Editing a minibinder against a response regulatory domain

The target is a response regulatory domain-containing protein from unclassified Elusimicrobiota.

Target sequence: MPKRDIILVEDDHLVGEIARDILTGAGYSVTWVQHPCEAVAAVKKAHPRLVITDLMMPGISGLDLCKALSADPDLKGLKIMVMSAKNFEIERRRAQMFGAAHFLPKPFTEACLLKAVKDLLHGPAAHPH

Starting binder sequence: SAEAAMEAVFDFTEKQMKELKDIYDDFREEVDASGLSEEEKEEILKEFRKILLKDYEAQHEEMMEALEEIREAA

Predicted complex (target, then binder):
């Protein structure tokens, strides 16, 4: 069983702490990375099953993070979910281009967040396909 | 246009979320400056987050309703 299920990259206290509350309440182990510049190193150290990142962050964008994580051969199998408040359709397509497996609009509900995580980690195809 | 209307919904929602962010950040600062133990601080912050989550989820519902109205009008 992995020691860290999820790394959450979110600079905002409210969103980050709410998301952490929801995910830990559902039984996932979560590491919250509040400073986006630390995200790549944290992911490479912990080898999580899932990274959840905001797209619009100061310093490094969530798209740049997606590109870096998707290009890293040591991170095969890593799932990436992005969150964004802006321009759903354009941001969703950009995230897909850079390797995101899922896009979660903000604001989200507990149900939406948990469903998205469950689908990525425990989807109906819990086999190799 | 429907695309311009949708962007206005996203802009409005973002402004509402910023208000919640500012409320929480201000509260966090007040709690941090208190003389409370770290355990007491986390308990207070967690209870407030439960309250703010309801407002956050209401903003999700309002956003989705507004977007659906735009789609129906198109």
């Amino acid at each position: 069983m992995p020691k860290r299920d999820i790394i959450l990259v979110e600079d905002d206290h409210l969103v980050g702490e709410i998301a952490r509350d929801i995910l830990t309440g559902a039984g996932y182990s979560v590491t919250w990375v509040q400073h986006p510049c630390e995200a790549v190193a944290a992911v490479k150290k912990a080898h999580p099953r899932l990274v959840i990142t905001d797209l619009m962050m100061p310093g490094i964008s969530g798209l740049d993070l997606c590109k870096a994580l998707s290009a890293d051969p040591d991170l095969k199998g890593l799932k990436i979910m992005v969150m964004s408040a802006k321009n759903f359709e354009i941001e969703r397509r950009r995230a897909q281009m850079f390797g995101a497996a899922h896009f979660l609009p903000k604001p989200f509900t507990e149900a939406c967040l948990l469903k998205a995580v469950k689908d990525l980690l425990h989807g109906p195809a819990a086999h190799p396909h | 246009s429907a695309e311009a209307a949708m962007e206005a919904v996203f802009d409005f929602t973002e402004k509402q979320m910023k208000e919640l962010k500012d409320i929480y950040d201000d509260f966090r600062e007040e709690v941090d400056a208190s003389g409370l133990s770290e355990e007491e601080k986390e308990e207070i912050l967690k209870e407030f987050r439960k309250i703010l989550l309801k407002d956050y989820e209401a903003q999700h519902e309002e956003m989705m309703e507004a977007l659906e109205e735009i789609r129906e009008a198109a």

Every structure and every effect on binding described here is a model's prediction, not a measurement.

The first step is E57H, in the binder's second helix. E57 rests against target T109 and hydrogen bonds to the backbone of target E110, despite lying near that residue's negative charge. The edit is predicted to be severely damaging. Histidine touches target P107 and T109 but loses the hydrogen bond, and the binder shifts, drawing its T13 and M17 away from target P107. The backbone bond probably does more to hold the binder in place than the like charges do to push it away.

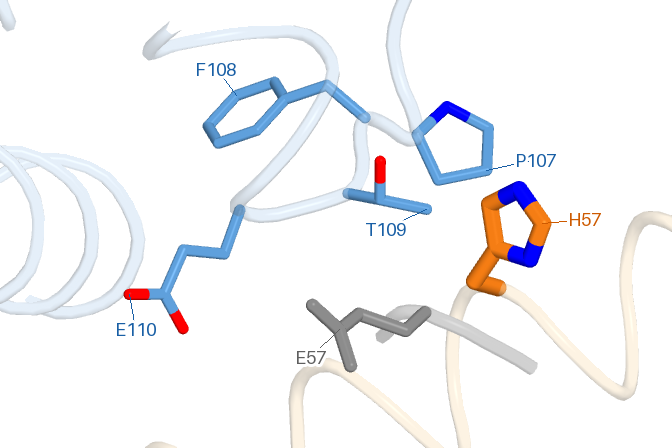
E57H beside target P107, F108, T109 and E110, with the old side chain in gray, the new one in orange and target residues in blue. Here and below, any dashes link polar atoms that lie close in one sampled model; some don't hold up in repeat predictions, and the text doesn't count them.

Working again from the starting design, the next step combines Y24W, L53I and Y56K. Y24 lies against target H13, L14 and E17 and hydrogen bonds to the last of these, L53 touches target I18, and Y56 covers target V15, P107 and F108. This variant is far less likely to bind, by the model. It cannot be placed on the target with confidence, so there are no new contacts to read. A charged lysine facing a nonpolar patch is one plausible cause, but any of the edits could contribute.

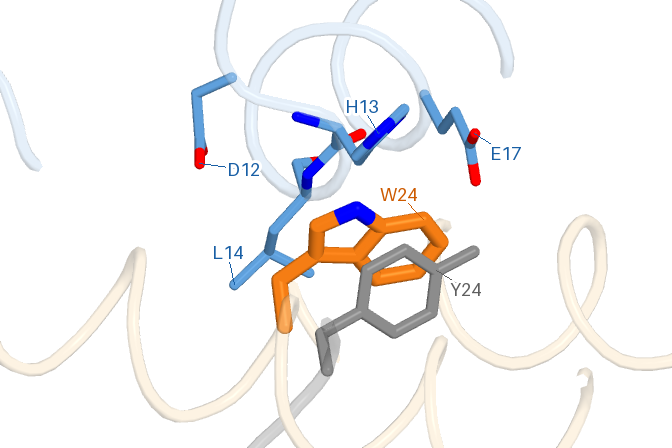
Y24W, with the variant laid onto the earlier design's pose, near target D12, H13, L14 and E17.

L20M changes a first-helix leucine that only grazes target L14. The modelled interface deteriorates sharply, and again no reliable placement emerges. So slight a contact does not explain the result. The leucine may help the binder's own helices fit together.

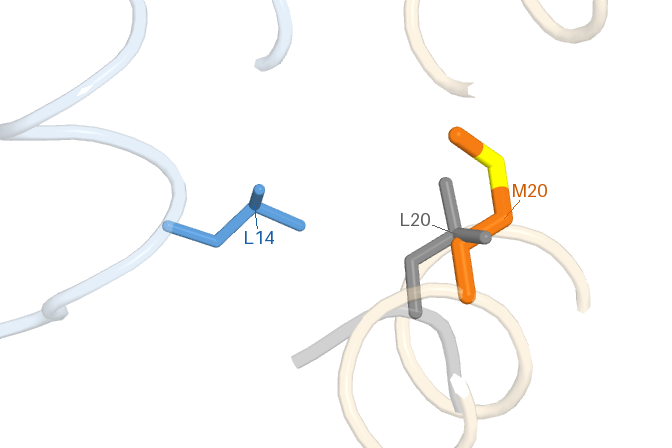
L20M next to target L14.

Q59L replaces a second-helix glutamine that sits against target P107. The edit is predicted to be advantageous, and this becomes the best design so far. Leucine touches the same proline, and elsewhere binder D25 no longer sits close to the like-charged target D12. A nonpolar side chain is probably a better partner for the proline's hydrocarbon ring than a polar amide is.

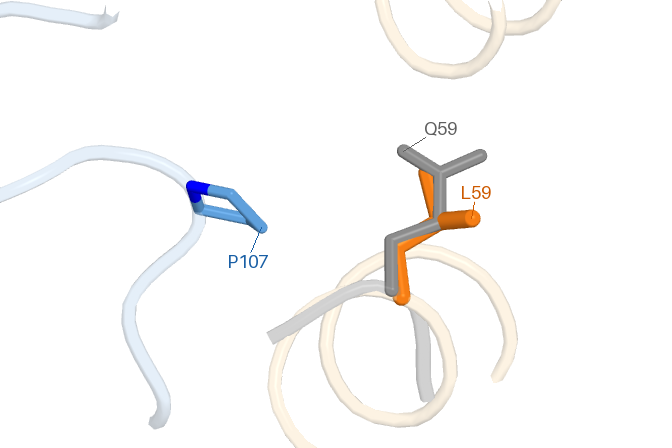
Q59L next to target P107.

With L59 in place, the next step makes F10Y, K21S and E30K in the first helix. F10 touches target F88, K21 leans on target D12, and E30 has no lasting contact with the target. The modelled interface improves, and all three edits are carried forward. Y10 spreads across target K86, N87 and F88, S21 hydrogen bonds to target D12, and K30 stays out of contact. Binder D25 gains a hydrogen bond to target H13, while binder E14 loses a salt bridge to target K86. The broader packing and new hydrogen bonds may help, but the credit cannot be assigned to one edit.

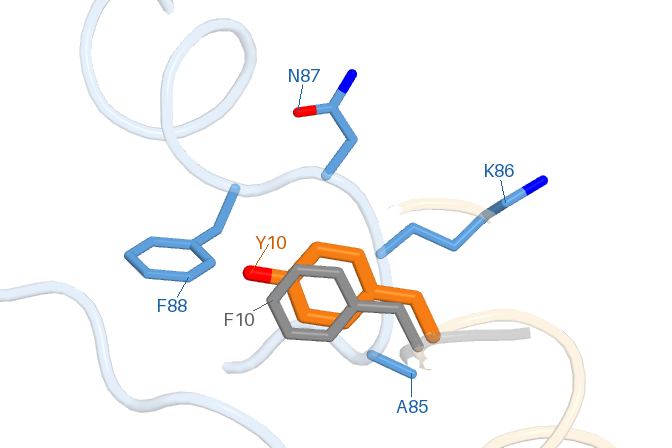
F10Y beside target A85, K86, N87 and F88.

Next come S21K, S34T and Y56L. S21 holds its hydrogen bond to target D12, S34 is off the interface, and Y56 covers target V15, P107 and F108. The combination is predicted to be tolerated, with no gain, so it is not kept. K21 lies along target D12 and L14, near the like charge of target K106, and L56 touches target L14 and P107. Binder E7 gains a salt bridge to target K86, while binder D25 again approaches target D12. Leucine seems to preserve enough nonpolar contact to stand in for the ring.

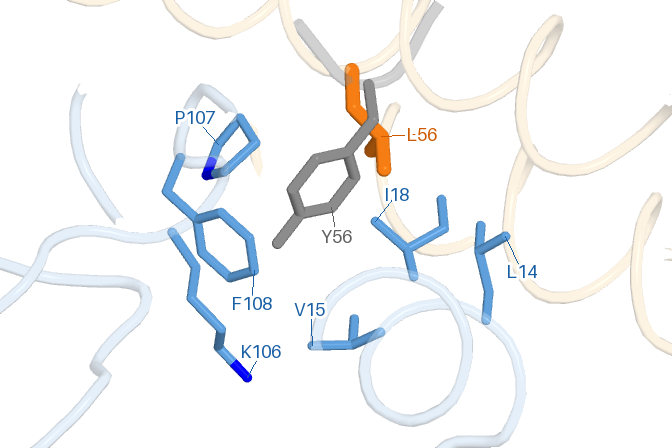
Y56L among target L14, V15, I18, K106, P107 and F108.

D11E, L52F and L53D alter both helices. D11 forms a salt bridge with target K86, L52 contacts target L14, and L53 now rests on target I18 and I22. By the model, the result is much less likely to bind. The binder adopts a different pose, in which E11 and D53 have no steady partners and F52 only brushes target I90. An aspartate is probably a poor match for the isoleucines, though the bulkier F52 or the lost salt bridge could also be responsible.

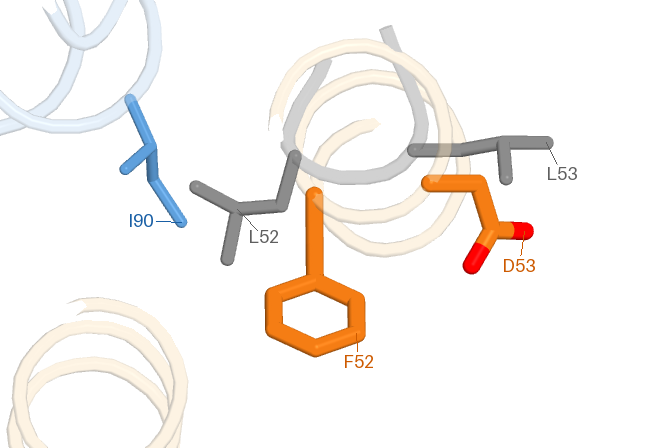
L53D and L52F with target I90, the old binder laid onto the new pose.

M63L edits a second-helix methionine that touches target P107. The modelled interface holds steady, and the best design so far keeps its methionine. Leucine only skims target K106 and P107, which suggests that close packing here adds little.

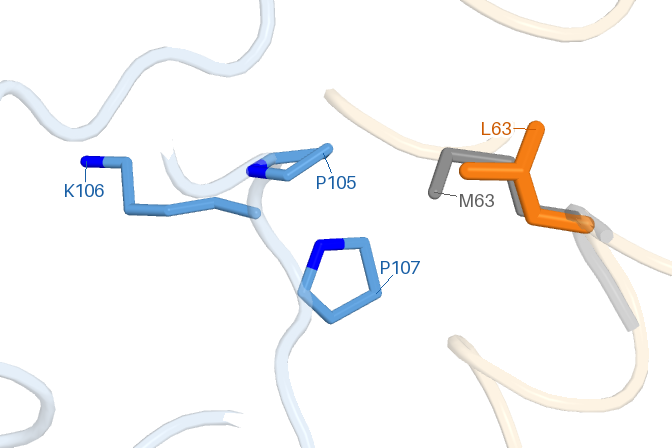
M63L near target P105, K106 and P107.

The following step brings together E14M, K46R and L53Q. E14 contacts target A85, K46 just reaches target D21, and L53 sits on target I18 and I22. The variant is about as likely to bind as before, by the model, and is set aside. M14 touches target A85 and K86, R46 has no stable contact, and binder Y10 loses target F88. Q53 still lies against both isoleucines, so a neutral polar side chain can apparently serve here if it maintains the packing.

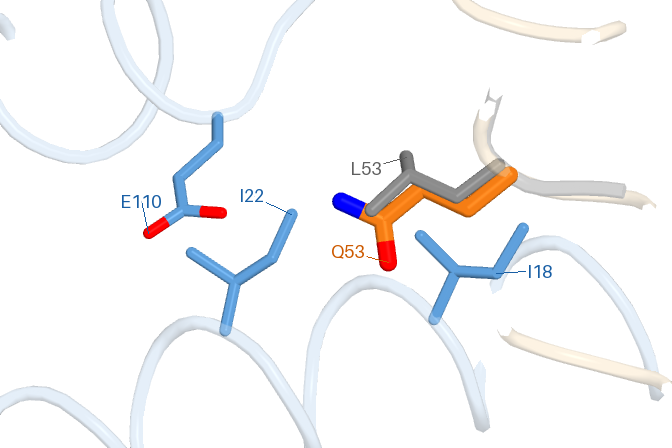
L53Q beside target I18, I22 and E110.

D11N, S21N and K46D change the binder's salt bridge to target K86, its hydrogen bond to target D12 and its glancing contact with target D21, respectively. Together they are predicted to be highly damaging. N11 loses its partner, and D46 puts a negative charge near target D21. N21 fits against target D12 and L14 and hydrogen bonds to that leucine's backbone. The less favorable charge pairing is a likely cause, although the edits are not tested separately.

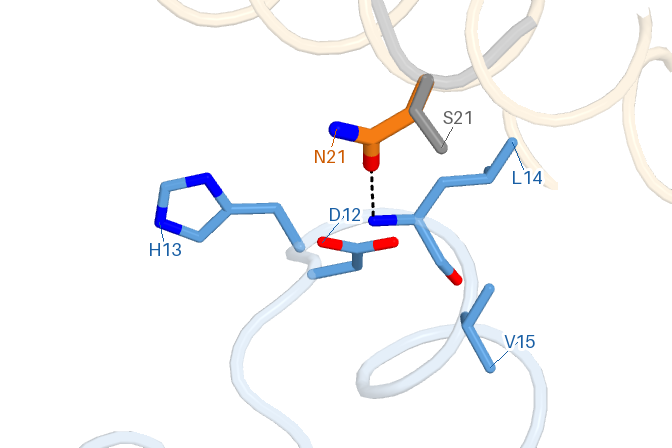
S21N near target D12, H13, L14 and V15.

S21I, on its own, replaces the serine that hydrogen bonds to target D12. It is predicted to be tolerated, and the best design so far is unchanged. Isoleucine nestles against target D12, L14 and V15, and binder E14 regains its salt bridge to target K86. These gains may offset the missing hydrogen bond.

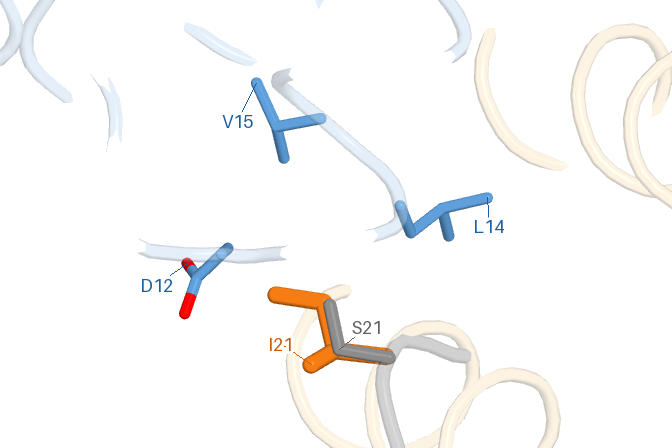
S21I beside target D12, L14 and V15.

L59F puts an aromatic ring where leucine meets target P107. The modelled interface neither improves nor deteriorates, so leucine stays. Phenylalanine touches the same proline, and binder L20 settles against target L14. Nonpolar character seems to matter more at position 59 than exact size or shape.

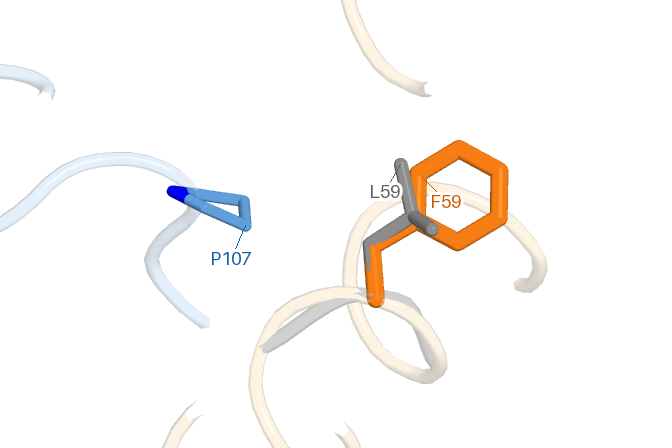
L59F next to target P107.

R28Y replaces a first-helix arginine that lies against target H13 and forms a salt bridge with target E17. By the model, binding is about equally likely, and the edit is not adopted. Tyrosine keeps the histidine contact and gives up the salt bridge. That bridge may be dispensable because binder Y24 and R49 also engage target E17.

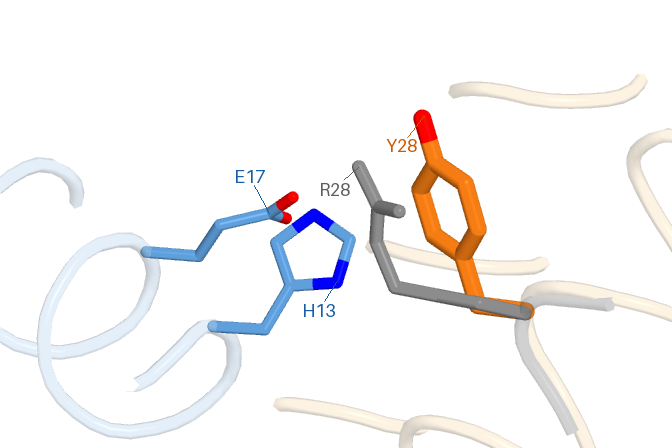
R28Y beside target H13 and E17.

Y24R, L52I and M63N are tried together. Y24 contacts target H13, L14 and E17, L52 meets target L14, and M63 meets target P107. The modelled interface deteriorates badly. R24 still touches target H13 and L14 and forms a salt bridge with target E17, but I52 and N63 make only faint contacts. Binder S21 and D25 lose their hydrogen bonds to the target, and binder R28 comes off target H13. The new charge pair apparently cannot make up for loosening in several places.

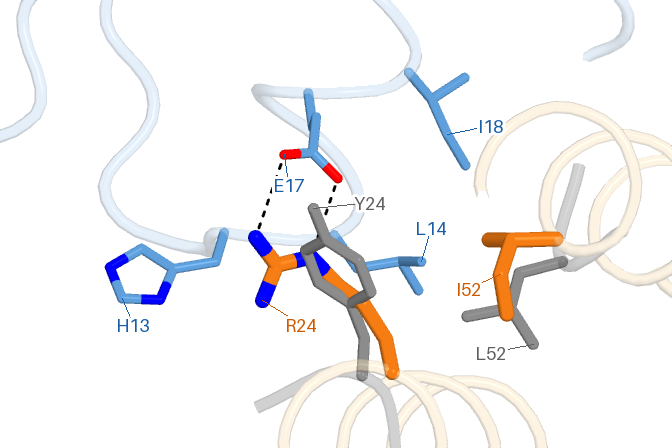
Y24R and L52I near target H13, L14, E17 and I18.

Y10F, S21K and E39D restore two starting residues and shorten a side chain that is off the interface. Y10 spans target K86, N87 and F88, and S21 hydrogen bonds to target D12. The set is predicted to be tolerated and is not carried forward. F10 touches only target F88, K21 rests on target D12, and D39 stays out of contact. This weakens the idea that Y10 and S21 explain the earlier gain. Binder K30 is still present, but the contacts reveal no role for it.

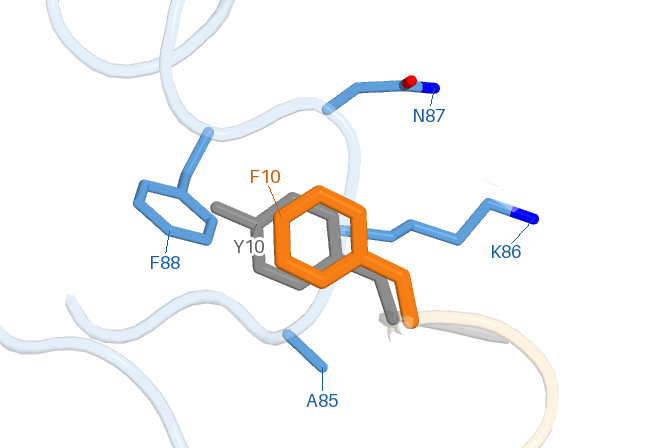
Y10F beside target A85, K86, N87 and F88.

Another step makes L20R, Y24F and L53P. L20 grazes target L14, Y24 hydrogen bonds to target E17 amid its other contacts, and L53 covers target I18 and I22. The model finds this design far less likely to bind. R20 remains at the fringe, F24 keeps the packing without the hydrogen bond, and P53 loses touch with the target. Proline tends to disrupt helices, making it a natural suspect, but the missing hydroxyl and the new charge at position 20 may also count.

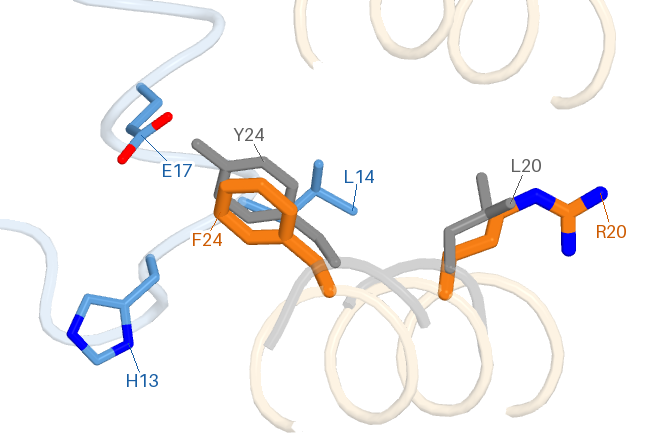
Y24F and L20R near target H13, L14 and E17.

E14A, S21K and Y56L follow. E14 touches target A85, S21 bonds to target D12, and Y56 lies over target V15, P107 and F108. The modelled interface fares about the same, and the best design so far stands. A14 makes no lasting contact, K21 again meets target D12 and L14, and L56 meets target L14 and P107. Binder E7 once more pairs with target K86. The outcome matches the earlier step containing S21K and Y56L, suggesting that the binder's E14 side chain contributes little.

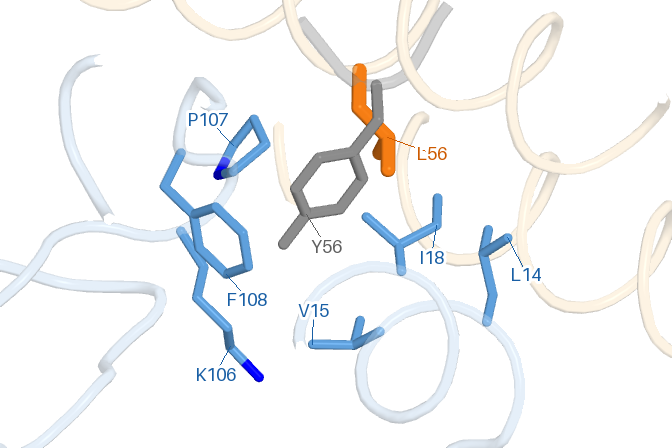
Y56L among target L14, V15, I18, K106, P107 and F108.

M17Y changes a first-helix methionine that rests on target K106 and P107. The edit is predicted to be tolerated, without an advantage, and is not kept. Tyrosine holds both contacts, binder R28 gains a hydrogen bond to target H13, and binder L59 loses contact with target P107. The site appears to accept a larger side chain, with the gain and loss perhaps cancelling.

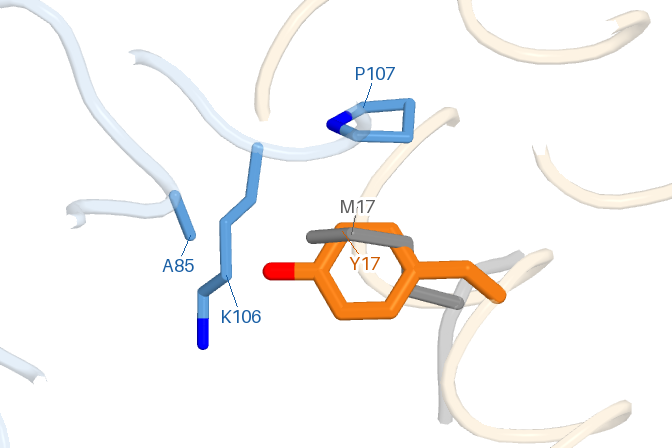
M17Y near target A85, K106 and P107.

The best design overall carries Q59L, F10Y, K21S and E30K. Its interface is confidently predicted, and by the model it is far more likely to bind than the starting design.

Final binder sequence: SAEAAMEAVYDFTEKQMKELSDIYDDFREKVDASGLSEEEKEEILKEFRKILLKDYEALHEEMMEALEEIREAA

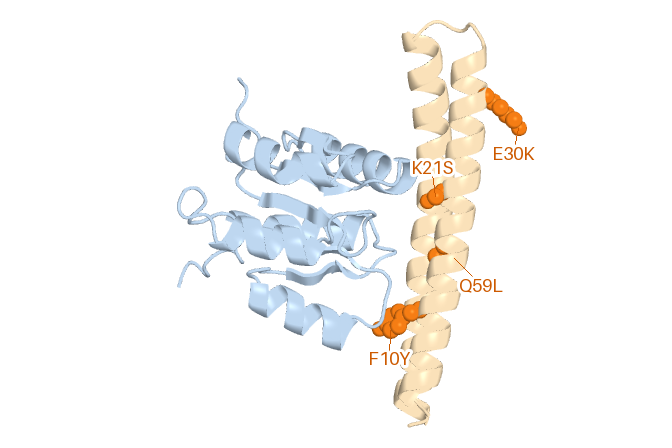
The final complex, with the target in pale blue, the binder in pale orange and the side chains changed by F10Y, K21S, E30K and Q59L as orange spheres.

The predictions favor a binder that surrounds target P107 with largely nonpolar surface, supplied here by binder T13, M17, Y56, L59, H60 and M63. The clearest preference is at binder position 59, where leucine beats glutamine and phenylalanine does about as well as leucine. Tyrosine at 17 and leucine at 56 or 63 are tolerated. Alongside this patch, binder H60 and E57 hydrogen bond to the target's backbone, and glutamate is strongly favored over histidine at 57.

Along the target helix running from H13 to I22, the favored design uses binder Y24 for packing and a hydrogen bond, L52 and L53 for nonpolar contact, and R49 for salt bridges to target E17 and D21. On the target's K86 side, binder Y10 provides an aromatic ring and D11 an opposite charge. Binder positions 14, 21 and 28 are more forgiving, with serine, isoleucine and lysine all accommodated at 21.

The predictions argue directly against E57H and L20M. They also advise caution with lysine at binder position 56, aspartate or proline at 53, an acid at 46 facing target D21, and replacements of binder D11, Y24 or L52, although each of those is seen only in combination with other edits.